Designing a nanobody against a peptidoglycan-binding LysM protein

The target is Peptidoglycan-binding domain 1:Peptidoglycan-binding LysM, from Bacillota.

Target sequence: MTCPKGTISYQIKPGDTFYSLARKFNTTAEAIASVNTGVNPNNLKPGDLICIPIRRSVVSCPPANRYVIKAGDTFSKLAGKYHLSTASLISLNPGVDPTNLRIGQMICLPVKRRRRSH

Starting nanobody, numbered sequentially along the chain: QVQLVESGGGSVQAGGSLRLSCAASGNTSSIKIMGWFRQGPGKEREGVASISRKYGILYYTDSVKGRFTISQDNAKNTIYLQMNSLKPEDTAMYFCAGVDSYTTEPLNPGDYAYWGRGTQVTVSS

All structures and binding effects here come from computation rather than measurement.

1. Y55G changes the binder's CDR2, where Tyr55 lies against Glu30, Ala33 and Ser34 of a target helix. The prediction is a worse binder, with no reliable placement on the target. Glycine probably leaves the helix face uncovered and makes the loop more flexible.

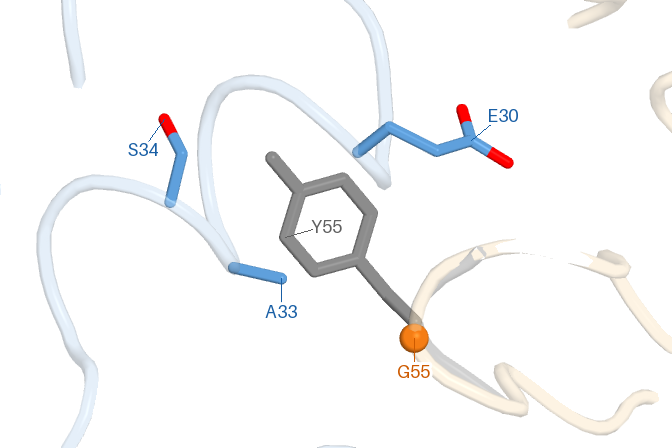
Y55G overlaid on the parent's pose near target Glu30, Ala33 and Ser34, with the old side chain gray, the new one orange and target residues blue. Here and below, any dashes link polar atoms that lie close in one sampled model; a bond that most other predictions lack is treated as absent in the text.

2. Y55R replaces the same helix-covering tyrosine and is predicted to be neutral for binding. Arginine keeps those contacts and forms a salt bridge with target Glu30, while binder Tyr59 picks up target Thr17. A long side chain seems able to stand in for the ring, but the parent sequence keeps tyrosine.

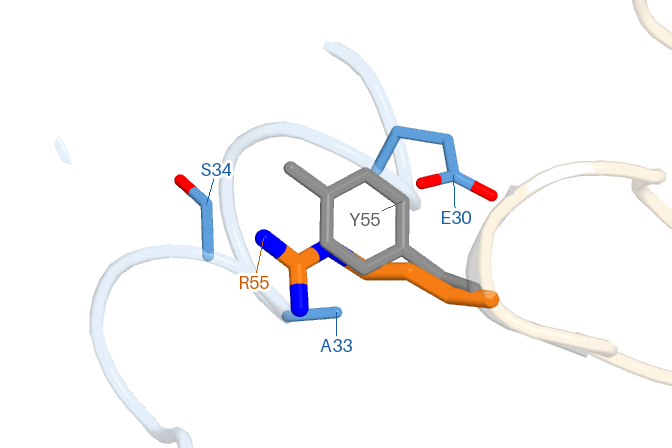
Y55R with target Glu30, Ala33 and Ser34.

3. S52M and Y55T alter two CDR2 residues that touch target Glu30, with Ser52 hydrogen bonding to it. In this variant, the modelled interaction is greatly weakened, and no dependable complex emerges. Methionine lacks serine's hydroxyl and threonine lacks tyrosine's reach, so either could be responsible.

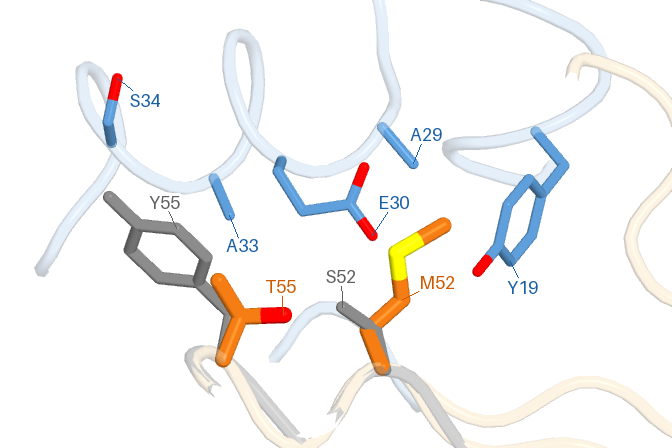
S52M and Y55T overlaid on the parent's pose, with target Tyr19, Ala29, Glu30, Ala33 and Ser34.

4. T104I is in CDR3, where Thr104 rests on target Ala22 and Arg23 and hydrogen bonds to Arg23 through its backbone. As a result of the mutation, predicted affinity is neither gained nor lost. Isoleucine gives up these contacts and only grazes target Tyr19 and Arg102, so the contacts do not explain the tie. Threonine stays.

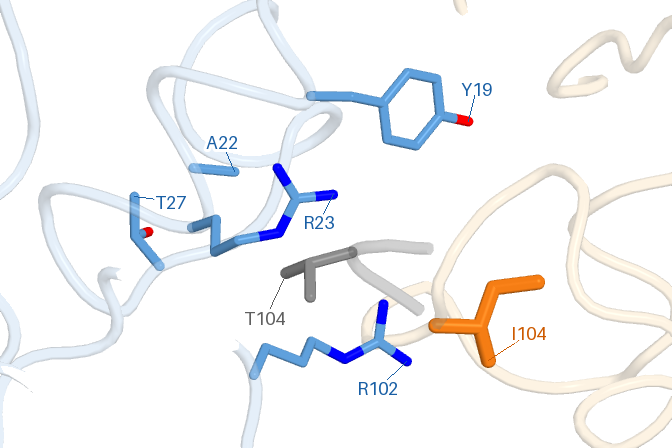
T104I with target Tyr19, Ala22, Arg23, Thr27 and Arg102.

5. Consider Y55D, which replaces the ring lying over target Glu30, Ala33 and Ser34. Relative to the parent sequence, predicted affinity is sharply lowered, and the binder's position becomes uncertain. Aspartate is short, and its negative charge is probably unwelcome beside Glu30.

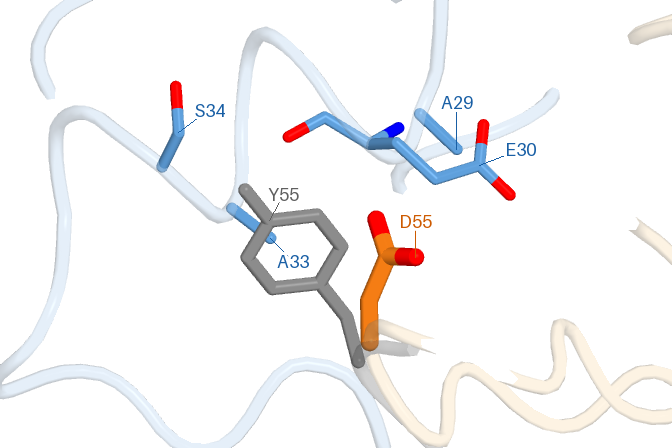
Y55D overlaid on the parent's pose, with target Ala29, Glu30, Ala33 and Ser34.

6. G56S adds a side chain to a CDR2 residue whose backbone hydrogen bonds to Asn42, in a target loop. No change in binding is predicted. The bond survives, as one might expect of a main-chain contact, and serine adds no others. The mutation is not kept.

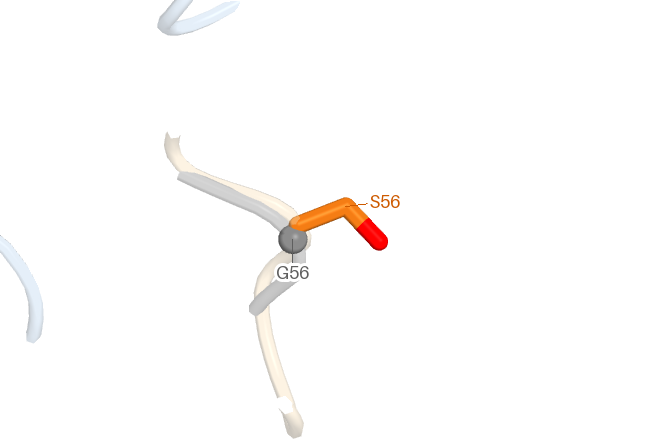
G56S, with no target residue near enough to be drawn.

7. G56A and L58T change two CDR2 residues that bond to target Asn42 through their backbones, with Leu58 also resting against it. The pair is predicted to be favorable for binding and enters the parent sequence. The earlier contacts persist, and Thr58 adds a side-chain hydrogen bond to Asn42. A hydroxyl plausibly suits this amide better than leucine does, and alanine may steady the loop, but this round cannot divide the credit.

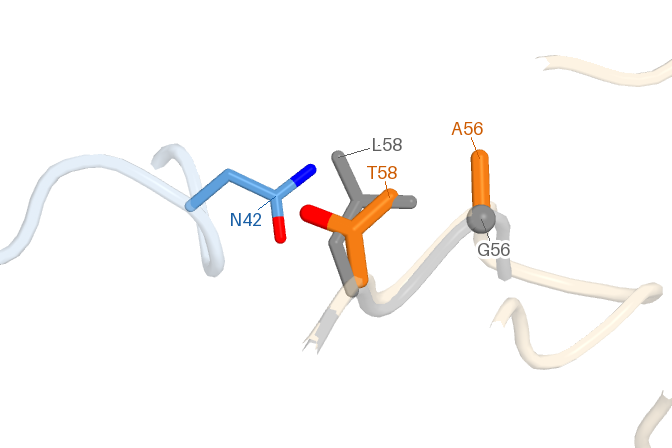
G56A and L58T with target Asn42.

8. T104N returns to the CDR3 threonine that meets target Ala22 and Arg23. In this variant, the modelled interaction is strengthened, and the mutation is carried forward. Asparagine keeps those contacts and adds a hydrogen bond to the backbone of target Thr27, although binder Ser52 no longer packs against Glu30. The amide probably reaches a partner that threonine misses and isoleucine cannot bond with.

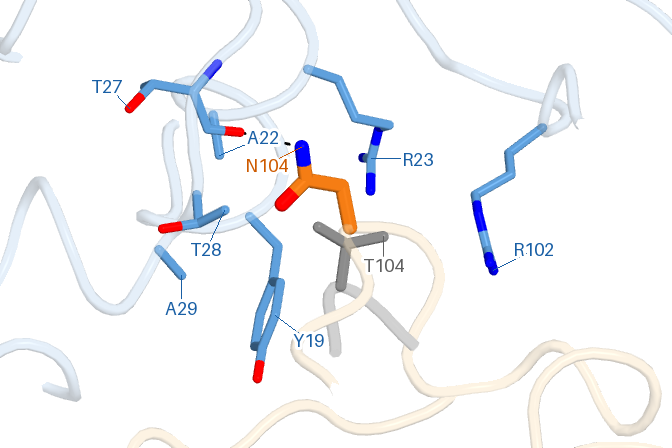
T104N with target Tyr19, Ala22, Arg23, Thr27, Thr28, Ala29 and Arg102.

9. T58A trims the binder threonine that touches target Asn42 and bonds to it through both backbone and side chain. As a result, predicted affinity is lost. Only the backbone bond remains, suggesting that the threonine side chain contributes in its own right. Thr58 stays.

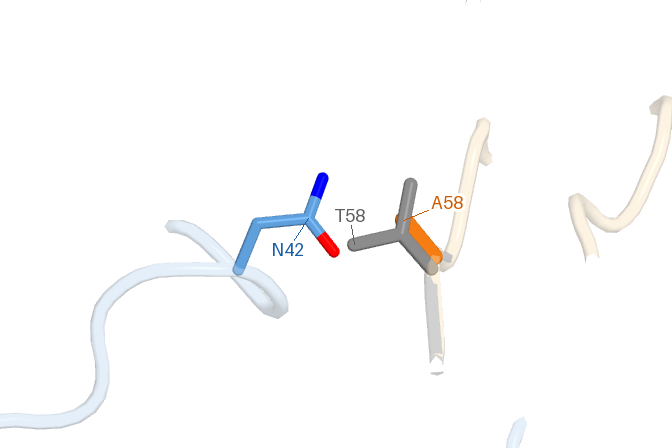
T58A with target Asn42.

10. Consider Y55N with I57L. Binder Tyr55 covers the target helix, while Ile57, also in CDR2, nestles among target Tyr19, Ala29, Glu30 and Pro41. Relative to the parent sequence, predicted affinity is greatly lowered, and no trustworthy binding arrangement appears. Shortening one side chain and reshaping the other could each disturb the fit.

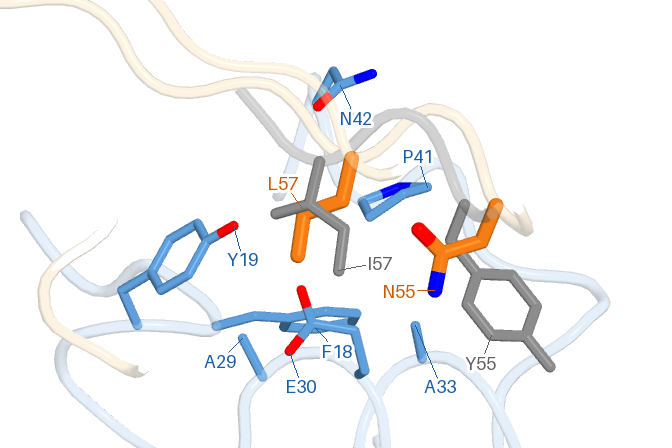
Y55N and I57L with target Phe18, Tyr19, Ala29, Glu30, Ala33, Pro41 and Asn42.

11. D111Y changes a CDR3 aspartate that has no lasting contact with the target. The prediction is a worse binder. Tyrosine makes no lasting contact either, so the interface offers no explanation, though an effect on loop shape is possible. Aspartate is retained.

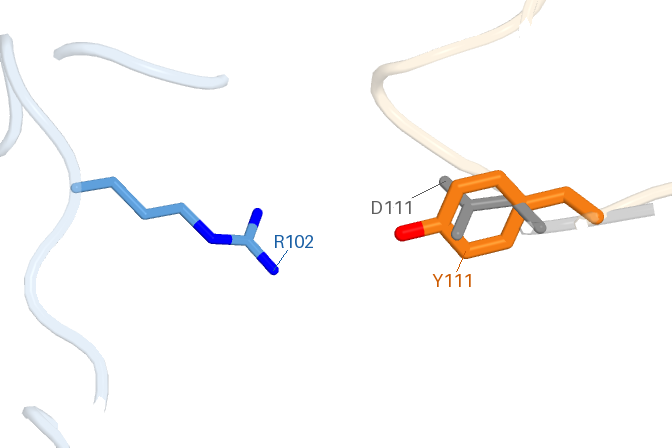
D111Y with target Arg102.

12. I57L, on its own, replaces the isoleucine set among target Tyr19, Ala29, Glu30 and Pro41. It is predicted to be strongly unfavorable for binding. Leucine loses Glu30 while keeping the others, and a new bond from binder Asn104 to the backbone of target Ala29 does not compensate. The two side chains are isomers, so branching and shape probably matter here. This mutation alone could account for round 10.

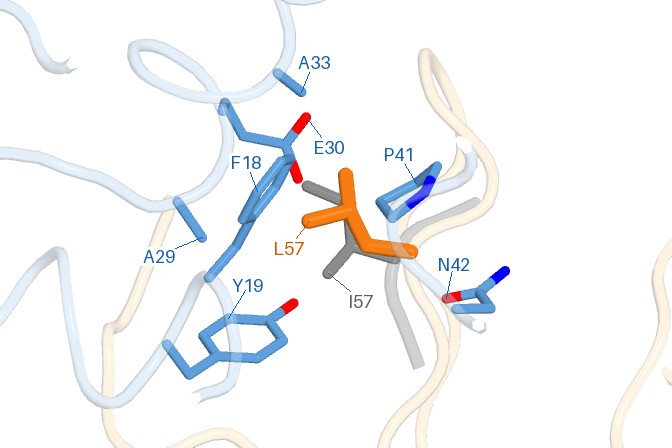
I57L with target Phe18, Tyr19, Ala29, Glu30, Ala33, Pro41 and Asn42.

13. Y59A removes a CDR2 ring that lies against target Thr17 and Tyr19. In this variant, the modelled interaction is strengthened, and alanine joins the parent sequence. It still touches Tyr19 but no longer Thr17. Losing a contact does not explain a gain; perhaps the smaller residue relieves crowding near Tyr19.

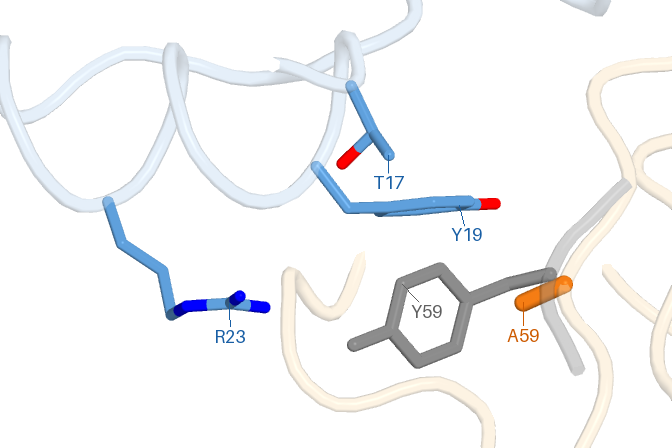
Y59A with target Thr17, Tyr19 and Arg23.

14. Y102K and T103W alter CDR3, where Tyr102 rests on target Thr28 and Glu30 and Thr103 only brushes target Tyr19. As a result of the pair, predicted affinity is lost, and neither is kept. Lysine touches Thr28 but loses Glu30 despite its opposite charge, while tryptophan still just skims Tyr19. Loss of the tyrosine's broad face is a plausible cause, though the added bulk at 103 could also matter.

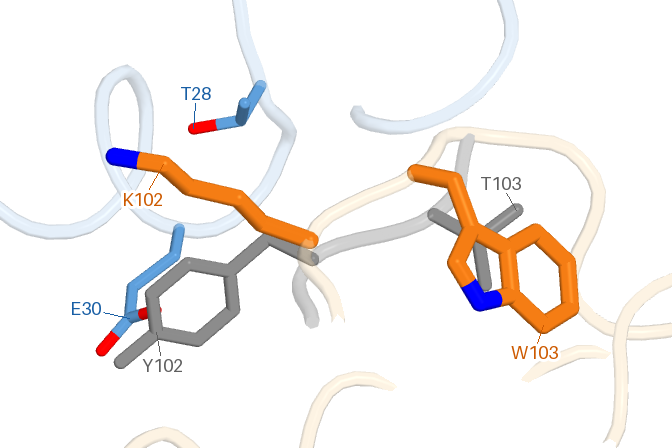
Y102K and T103W with target Thr28 and Glu30.

15. Consider I57R, at the binder position surrounded by target Tyr19, Ala29, Glu30 and Pro41. Relative to the parent sequence, predicted affinity is steeply lowered, and the model cannot settle on a complex. A long, charged side chain probably fits poorly in this largely nonpolar site, even with Glu30 nearby.

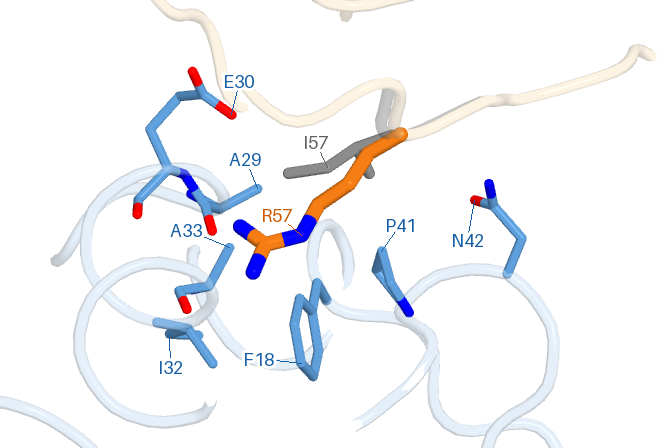
I57R overlaid on the parent's pose, with target Phe18, Ala29, Glu30, Ile32, Ala33, Pro41 and Asn42.

16. Y55D and Y102S replace two binder tyrosines that touch target Glu30, the first also covering Ala33 and Ser34 and the second Thr28. The prediction is a worse binder. Asp55 retains Ala33 but brings its negative charge close to Glu30, and Ser102 scarcely reaches Thr28 or Glu30. Repulsion and lost packing may both contribute. The drop is milder than in round 5, but the parent sequence differs, so this does not show that serine helps.

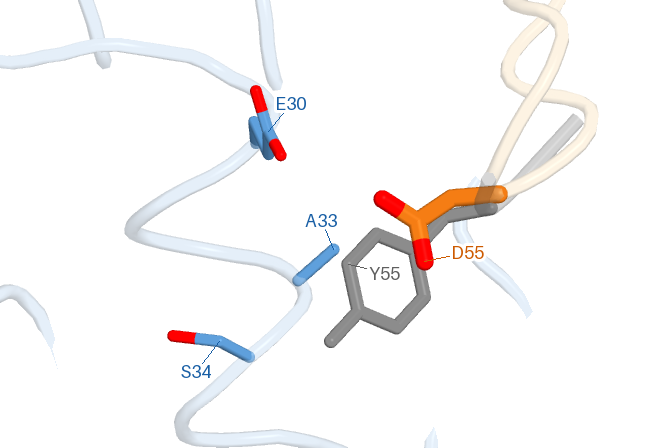
Y55D with target Glu30, Ala33 and Ser34.

17. I57V and T103L shorten the binder isoleucine that meets target Tyr19, Ala29, Glu30 and Pro41 and replace the threonine that grazes Tyr19. The pair is predicted to be strongly unfavorable for binding. Valine keeps Tyr19 and Pro41 but trades Ala29 and Glu30 for Phe18, and binder Leu103 meets target Ile103. Binder Tyr102 also loses Thr28, and Asn104 loses Ala22. The binder appears to shift, which fits the sensitivity of position 57, although neither mutation is isolated.

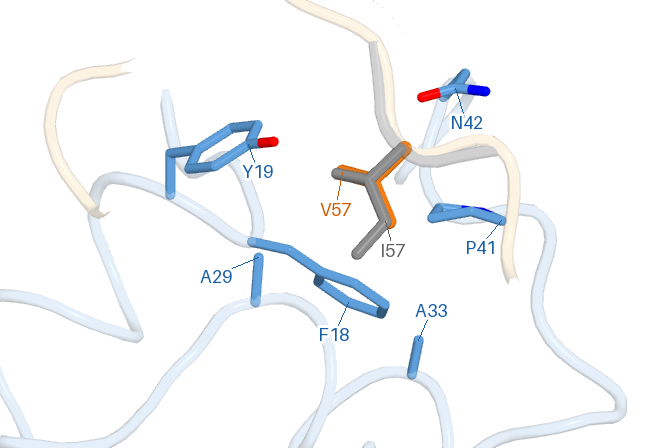
I57V with the parent binder overlaid on the new pose, showing target Phe18, Tyr19, Ala29, Ala33, Pro41 and Asn42.

The best design is the parent sequence reached in round 13, carrying G56A, L58T, Y59A and T104N. It is predicted to bind far better than the starting nanobody, with a confidently modelled interface.

Final sequence: QVQLVESGGGSVQAGGSLRLSCAASGNTSSIKIMGWFRQGPGKEREGVASISRKYAITAYTDSVKGRFTISQDNAKNTIYLQMNSLKPEDTAMYFCAGVDSYTNEPLNPGDYAYWGRGTQVTVSS

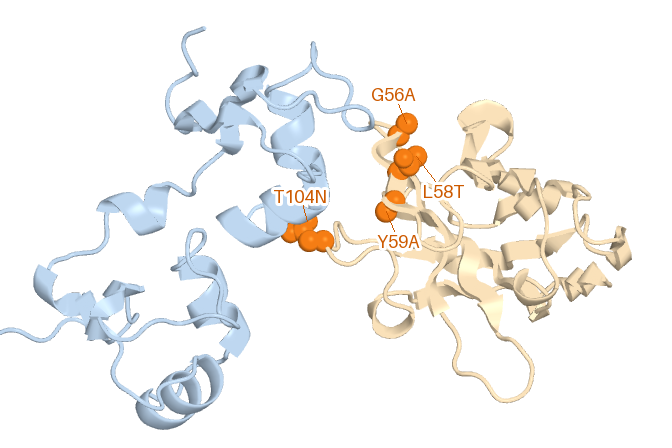
The whole final complex, with the target pale blue, the binder pale orange and side chains that differ from the start as orange spheres.

The predictions favor a CDR2 that fits closely against the target's helices and the loop bearing Pro41 and Asn42. Binder position 57 is especially demanding: isoleucine fits among target Tyr19, Ala29, Glu30 and Pro41, and every variant replacing it fares far worse. Position 55 favors a large side chain, tyrosine or arginine, across target Glu30, Ala33 and Ser34. Binder Ser52 hydrogen bonds to Glu30, while Ala56 and Thr58 hold target Asn42 through their backbones, helped by the threonine hydroxyl. At 59, alanine is preferred to tyrosine beside target Tyr19.

In CDR3, the predictions favor asparagine at 104, which sits against target Ala22 and Arg23 and bonds to the backbone of Thr27 and Ala29. Binder Tyr102 covers target Thr28 and Glu30 and seems worth keeping, though it is only ever changed in pairs. Binder Glu105 forms a salt bridge with target Arg23, and Pro106 rests on target Tyr19, but neither is tested. On these predictions, the things to avoid are short or acidic residues at 55, a different shape or a charge at 57, loss of the threonine side chain at 58, and tyrosine in place of Asp111.